The target is a protein from Eubacterium that contains an RNA polymerase sigma-70 region 4 domain. Its site was a largely helical surface, with exposed hydrophobic side chains beside a charged patch.

Target sequence: MDTKKMFEEYWNNKAKIVLCENLIENRKMDMLPSMTQTLSHAPKGKGNESGVERSVIDRMEDDLIISYTNTMEKAKASITAVDKLLKVLNPKARGIVEERYIEKGTVEEIAEKFDLSVSTVNRTIKNTFETLDRISQYIV

Starting nanobody: QVQLQESGGGLVQAGGSLRLSCAASGSVSRGSLTTWYRQAPGKQREWVATMYAPGGIIYASSVEGRFTLSRDNAKNTVYLQMNSLKPEDTAVYYCNLLKHSGSYWGQGTQVTVSS

Predicted complex (target, then binder):
């Protein structure tokens, strides 16, 4: 598993959730007047009205809403995995990785905050993701 | 811990412009997601725009081309520049800041666009 990539995508995945939620809501609002008008003007069939109505409703399943929902659920799963991986780190490594990838601080800002050299910060990040890549199958 | 204050609303004629501000008490860090919503009386809250990274901005189709998000990190402030305003833009505008530590909302600022 490429755990560094998962952390790099954290905010992109948060944005996907917001976008997908709003696209689903907008799509539902766009469909409501058309569905209401279609149902109110649909010709009545003889003898098999409930079966026809059920068949029409079943066939009007919306592909865009399904696609947005799938995208959103994958983004949520990725975010959850990042949160789980953070929890297994020792406090120093967790703090450094959170500042780098969640708070998007520069390595220089992190070095100052933690009273470390830039070299030590970079080495800590590298070692942390090497460890997470090895153990992620047991956590996620 | 983070408090948001929206400002810059007011009454403006159709075709006019306003700039809304969302000022944070803490850092508006690069690791956050800022979203503007709006809500007219009796309607559902509507998404307007989201900024998730420098150059990572998404607008609702109803405002694209007319509204622009920007950020001033030194002032901990996100701006919504609203041009070519229409009566349909009349609403209370809310900013939301999503950080890893939590989600924060401002109190809202009224925008009224008269014809």
């Amino acid at each position: 598993m490429d755990t560094k990539k998962m952390f790099e995508e954290y905010w992109n995945n948060k944005a996907k959730i917001v976008l997908c939620e709003n696209l689903i809501e907008n799509r539902k609002m766009d469909m409501l007047p058309s569905m209401t008008q279609t149902l109110s003007h649909a010709p009545k069939g003889k003898g098999n009205e409930s079966g026809v109505e059920r068949s029409v409703i079943d066939r009007m399943e919306d592909d865009l809403i399904i696609s947005y929902t799938n995208t959103m659920e994958k983004a949520k799963a990725s975010i959850t995995a990042v949160d789980k991986l953070l929890k297994v780190l020792n406090p120093k490594a967790r703090g450094i990785v959170e500042e780098r990838y969640i708070e998007k601080g520069t390595v220089e800002e992190i070095a100052e905050k933690f009273d470390l050299s830039v070299s030590t910060v970079n080495r800590t990040i590298k070692n942390t993701f090497e460890t997470l890549d090895r153990i992620s199958q047991y956590i996620v | 811990q983070v408090q948001l204050q929206e400002s810059g609303g007011g009454l403006v004629q159709a075709g006019g412009s306003l700039r809304l501000s969302c000022a944070a008490s803490g850092s508006v860090s690069r690791g956050s997601l800022t979203t503007w919503y709006r809500q007219a009386p009796g309607k559902q809250r509507e998404w307007v725009a989201t900024m998730y990274a420098p150059g990572g901005i998404i607008y609702a189709s109803s405002v694209e081309g007319r509204f622009t998000l920007s950020r001033d990190n030194a002032k901990n402030t996100v701006y919504l520049q609203m041009n070519s305003l229409k009566p349909e833009d009349t609403a209370v505008y809310y900013c939301n800041l999503l950080k890893h530590s939590g989600s924060y909302w401002g109190q809202g600022t009224q925008v009224t666009v008269s014809s």

Both chains are numbered sequentially, without an antibody scheme. All structures and binding effects described here were computed, and none was measured.

Initially, the binder's Leu33 lay against target Trp11, Lys14, Ala15 and Val18, while its Trp47 and Ile58 covered Leu19. Binder His100 met target Tyr10 and Ile102, and Arg30 paired with Glu109. Each trial was compared with the parent, the best design up to that point.

The first trial combined G31T in CDR1 with Y52N in CDR2, and the modelled interface deteriorated sharply. Gly31 had skimmed target Trp11 and residues 102 to 104, whereas threonine engaged only Glu103. Asn52 traded the tyrosine's contact with target Ala15 for a hydrogen bond to Asn12, perhaps a poor exchange on an exposed surface. Neither mutation was kept.

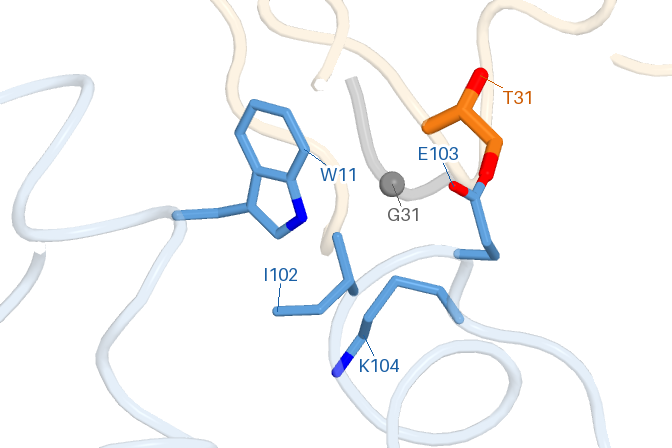
G31T near target Trp11, Glu103 and Lys104, with the old side chain gray, the new one orange and target residues blue. Each close-up shows one of several predicted models, with close polar atoms joined by dashes; some don't hold up in repeat predictions, and the text doesn't count them.

R30Q, T35N and Y52L, tried next, ranked about level, so the parent stayed. Gln30 gave up the salt bridge to target Glu109, Leu52 preserved the contact with Ala15, and Asn35 remained peripheral. The bridge therefore seemed dispensable, although a new contact between binder Ser29 and target Glu103 may have compensated.

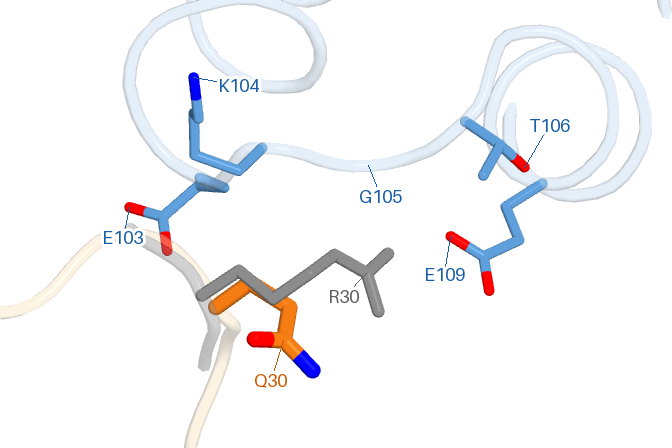
R30Q beside target Glu103, Lys104 and Glu109.

With R30L, G31N and L33W, all in CDR1, the design ranked far lower and was dropped. It could not be placed reliably on the target. Tryptophan may have been too bulky for Leu33's seat between target Trp11 and Val18, but there were no dependable contacts to confirm that.

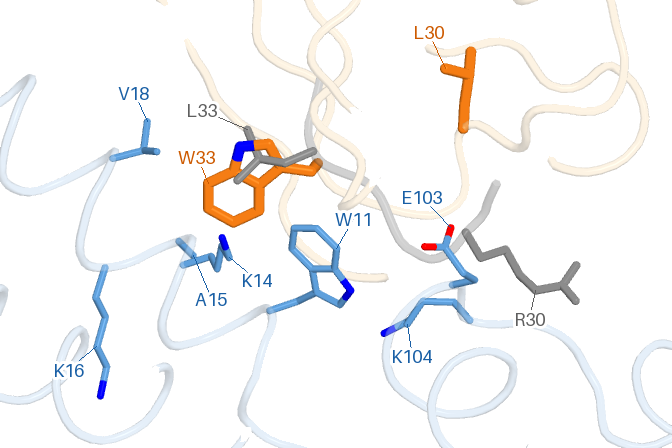
L33W and R30L with target Trp11, Ala15, Val18 and Lys104.

Trial 4 paired R30W with H100Y in CDR3, and the modelled interface improved. Trp30 lost the salt bridge but still leaned on target Lys104, whose long aliphatic stem suits an aromatic face. Tyr100 kept the histidine's contacts with target Tyr10 and Ile102, and its longer reach added a hydrogen bond to Asp83. Both mutations went forward.

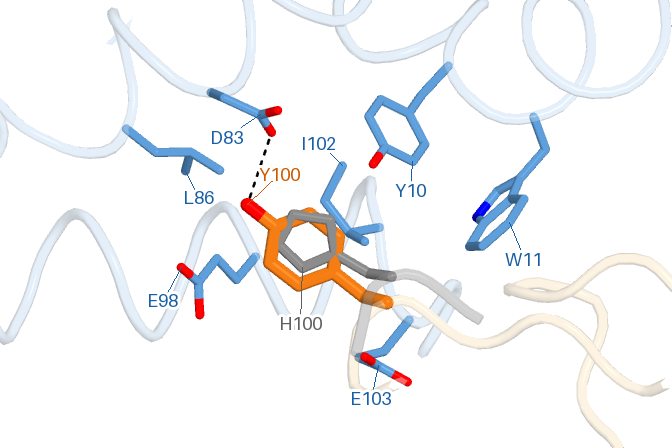
H100Y among target Tyr10, Asp83 and Ile102.

G31P, L33I and Y52A together ranked higher and became the new parent. Where glycine had only grazed the target, Pro31 rested against Trp11, Glu103 and Lys104, and its ring may also have stiffened CDR1. Ile33 recovered a contact with target Val18 that leucine had lost in the previous trial. Ala52 largely withdrew from the surface, while binder Trp47 reached target Leu23 and Asn26. Tyr100 now hydrogen-bonded to target Glu98 instead of Asp83.

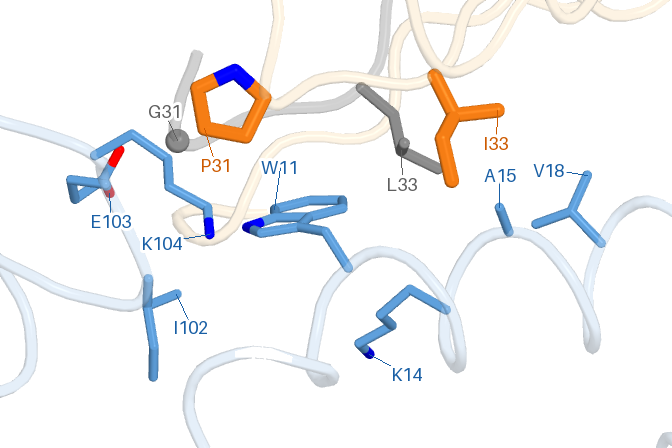
L33I and G31P against target Trp11, Val18, Glu103 and Lys104.

Trial 6 made the reversions W30R and P31G along with S101R in CDR3; it ranked lower and was discarded. Arg30 regained target Glu109 and hydrogen-bonded to the loop backbone, but the close fit of Trp30 and Pro31 against target Trp11 was gone. Arg101, replacing a serine with no stable partner, sat near target Arg94, where like charges may have repelled.

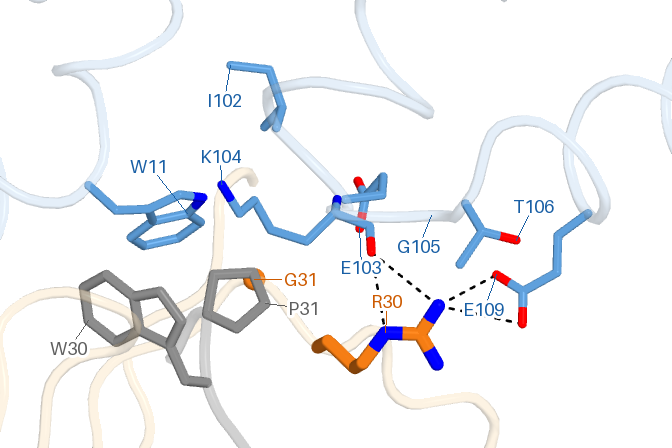
P31G and W30R near target Trp11, Lys104 and Glu109.

After T50H in CDR2 and Y100L, the modelled interface deteriorated badly, leaving no trustworthy arrangement, and the parent was retained. Thr50 had touched target Leu19, and Tyr100 had spanned Tyr10, Glu98, Ile102 and Glu103. Leucine offered neither ring nor hydroxyl, though crowding by His50 was also possible.

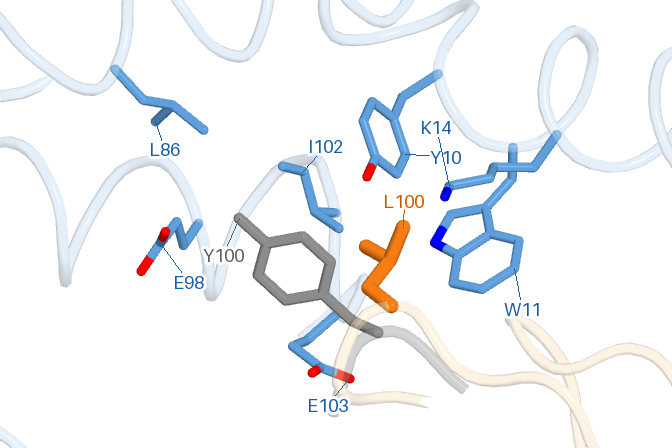
Y100L, laid onto the parent's pose, with target Tyr10, Glu98 and Ile102.

In trial 8, W30R and P31G came with K99A in CDR3, and the result ranked lower and was set aside. Binder residue 99 only brushed target Trp11 as either lysine or alanine. The reversions again swapped nonpolar contact for polar bonds, which suggested that the Trp30 and Pro31 pair suited this patch better.

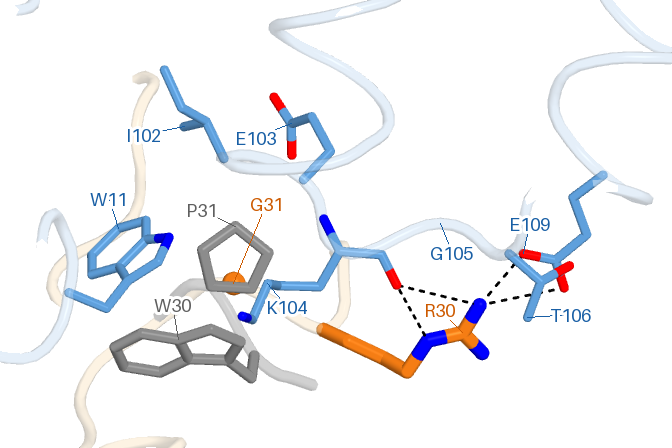
W30R and P31G near target Trp11, Glu103 and Glu109, with the old binder laid onto the new pose.

P31D, I58M and L98T, one in each CDR, ranked far lower and were rejected. No convincing complex emerged, so any explanation was tentative. Aspartate would have put a negative charge beside target Glu103 in place of the proline ring. The other mutations altered the binder's cover over target Leu19 and its light touch on Trp11 and Val18.

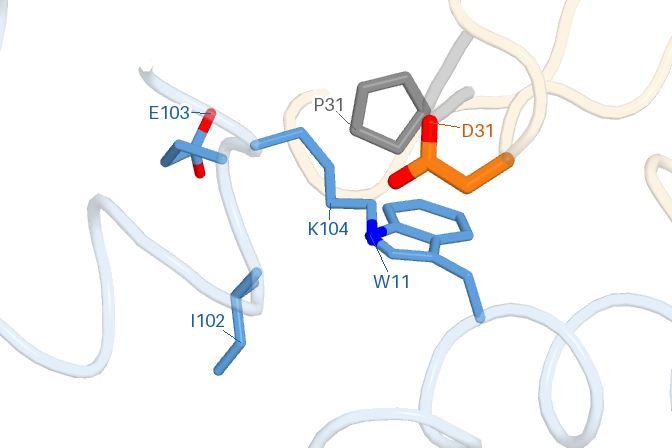
P31D beside target Trp11, Glu103 and Lys104.

Trial 10 introduced P54D and I58Y in CDR2 with S101R. The modelled interface improved, and all three were carried forward. Arg101 now formed a salt bridge with target Glu98, unlike in trial 6, so its value probably depended on its surroundings. Tyr58 took over the isoleucine's contact with target Leu19, and Asp54 just reached Asn12. Elsewhere, binder Tyr37 hydrogen-bonded to target Asn22, and Ala53 met Trp11.

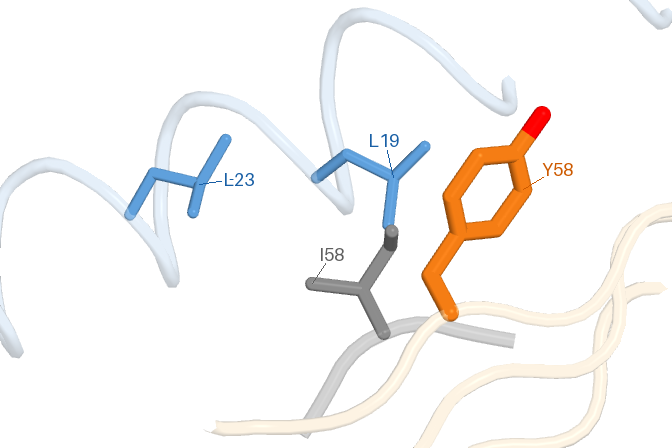
I58Y next to target Leu19 and Leu23.

T35I, A53H and Y58N left the ranking essentially unchanged and were not adopted. Ile35 settled more firmly on target Val18, His53 added a hydrogen bond to Asn12, and Asn58 still touched Leu19. These gains may have been offset as binder Trp30 left target Lys104 and Thr50 left Leu19.

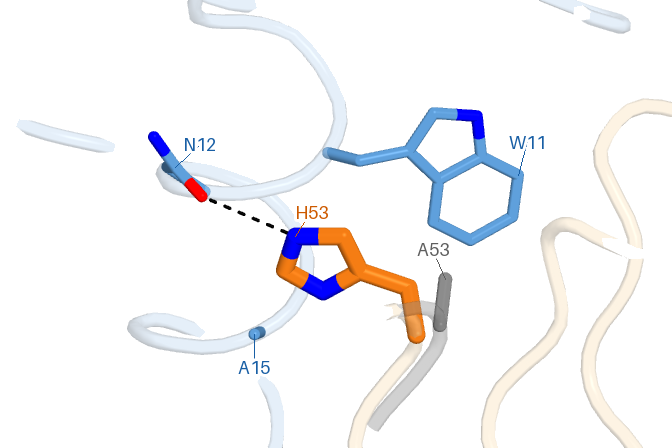
A53H with target Trp11, Asn12 and Ala15.

Y58N, Y100G and R101K ranked far below the parent, which remained in place. Lys101 preserved the bridge to target Glu98, and Asn58 had been tolerated in the preceding trial. Suspicion thus fell on Gly100, which lacked the ring that had covered target Tyr10 and Ile102 and the hydroxyl that had engaged Glu98.

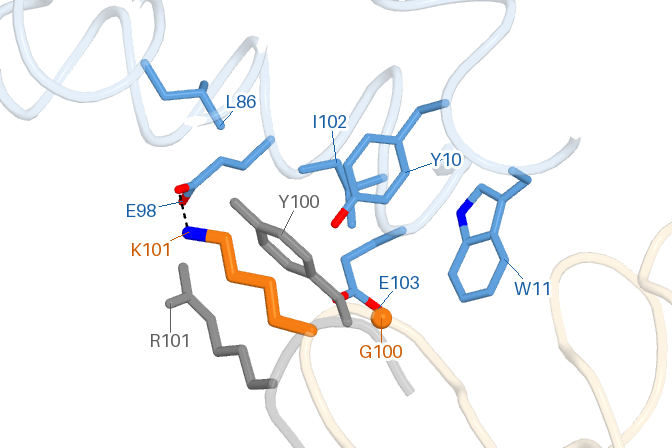
Y100G and R101K near target Tyr10, Glu98 and Ile102.

In trial 13, T35I, D54H and R101H made the modelled interface deteriorate, and none was kept. Ile35 again met target Val18, and His54 gained Trp11. However, histidine is shorter than arginine and mostly uncharged, and at binder position 101 it lost the bridge to target Glu98, a plausible cause of the decline.

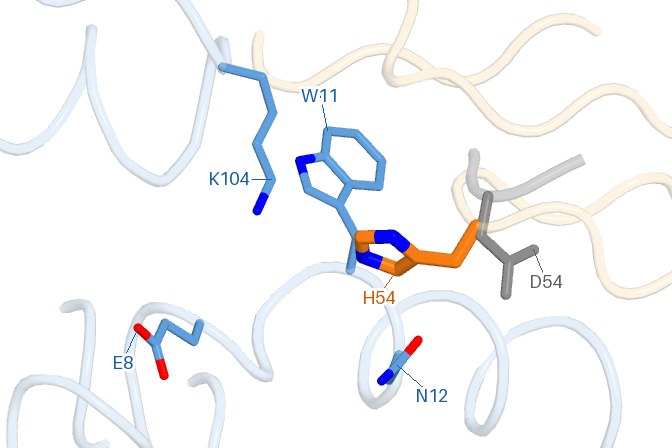
D54H near target Glu8, Trp11 and Asn12.

S32L, A52S and L98N ranked much lower and were abandoned. All three binder positions touched the target only lightly before and after, around Trp11, Ala15 and Val18, so the contacts did not explain the drop. Leu98 may have supported the binder's own loops.

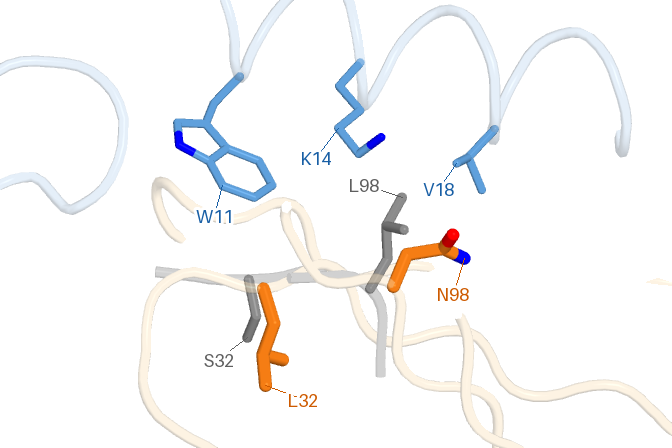
L98N and S32L with target Trp11, Lys14 and Val18.

With P31G and A53P, the modelled interface deteriorated severely, and the parent stood. Gly31 made a backbone hydrogen bond to target Glu103 but surrendered the proline's nonpolar contacts. Pro53 still touched target Trp11, while binder Tyr37 lost Asn22. This echoed the earlier reversions at position 31, although a proline in CDR2 could have imposed its own strain.

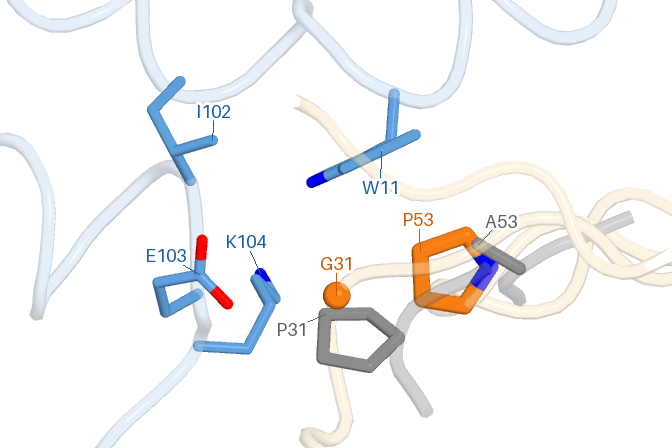
P31G and A53P around target Trp11, Glu103 and Lys104.

S32G, I33L and Y100W ranked far lower and were not taken up. Leu33 reached the same target residues as isoleucine, and position 32 remained marginal. Trp100 held target Glu98 and Ile102 but lost Tyr10, Glu103 and the hydrogen bond, suggesting that a larger ring could not stand in for tyrosine. Binder Pro31 also slipped off target Trp11.

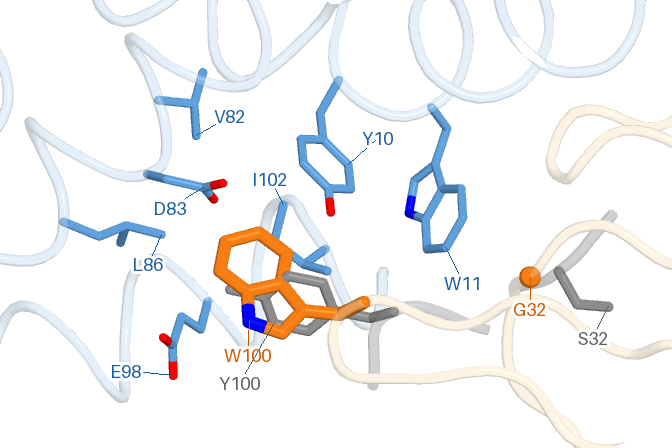
Y100W and S32G with target Tyr10, Trp11, Glu98 and Ile102.

The best design was that of trial 10, carrying R30W, G31P, L33I, Y52A, P54D, I58Y, H100Y and S101R. It ranked far higher than the start, and its interface was predicted with confidence.

Final nanobody: QVQLQESGGGLVQAGGSLRLSCAASGSVSWPSITTWYRQAPGKQREWVATMAADGGIYYASSVEGRFTLSRDNAKNTVYLQMNSLKPEDTAVYYCNLLKYRGSYWGQGTQVTVSS

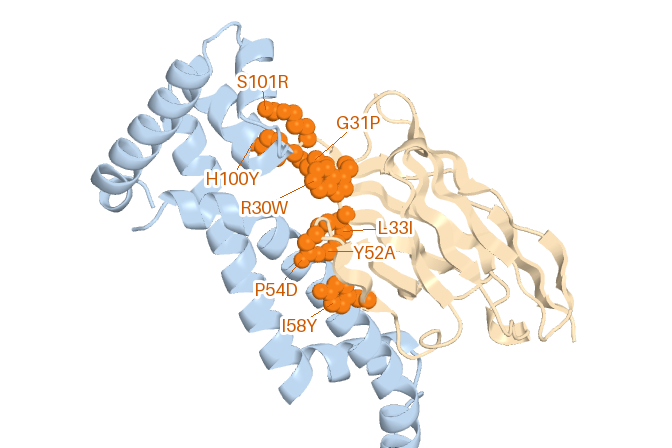
The final complex, with the target pale blue, the binder pale orange and side chains that differ from the start as orange spheres.

Because mutations came in groups, the preferences at individual positions remained inferences. The predictions favored nonpolar cover around target Trp11 and Lys104, supplied by tryptophan at binder position 30, proline at 31 and a medium aliphatic residue such as isoleucine at 33. In CDR3 they favored tyrosine at 100, spanning target Tyr10 and Ile102 and hydrogen-bonding to Glu98, with a long positive side chain at 101 reaching the same glutamate. Binder Tyr37, Trp47, Thr50 and Tyr58 covered target Leu19, Asn22 and Leu23, and position 58 appeared fairly tolerant.

The predictions argued against polar side chains or a return to glycine at binder position 31, tryptophan at 33, polar replacements for Leu98, and leucine, glycine or tryptophan at 100. Extra hydrogen bonds generally did not make up for lost nonpolar contact.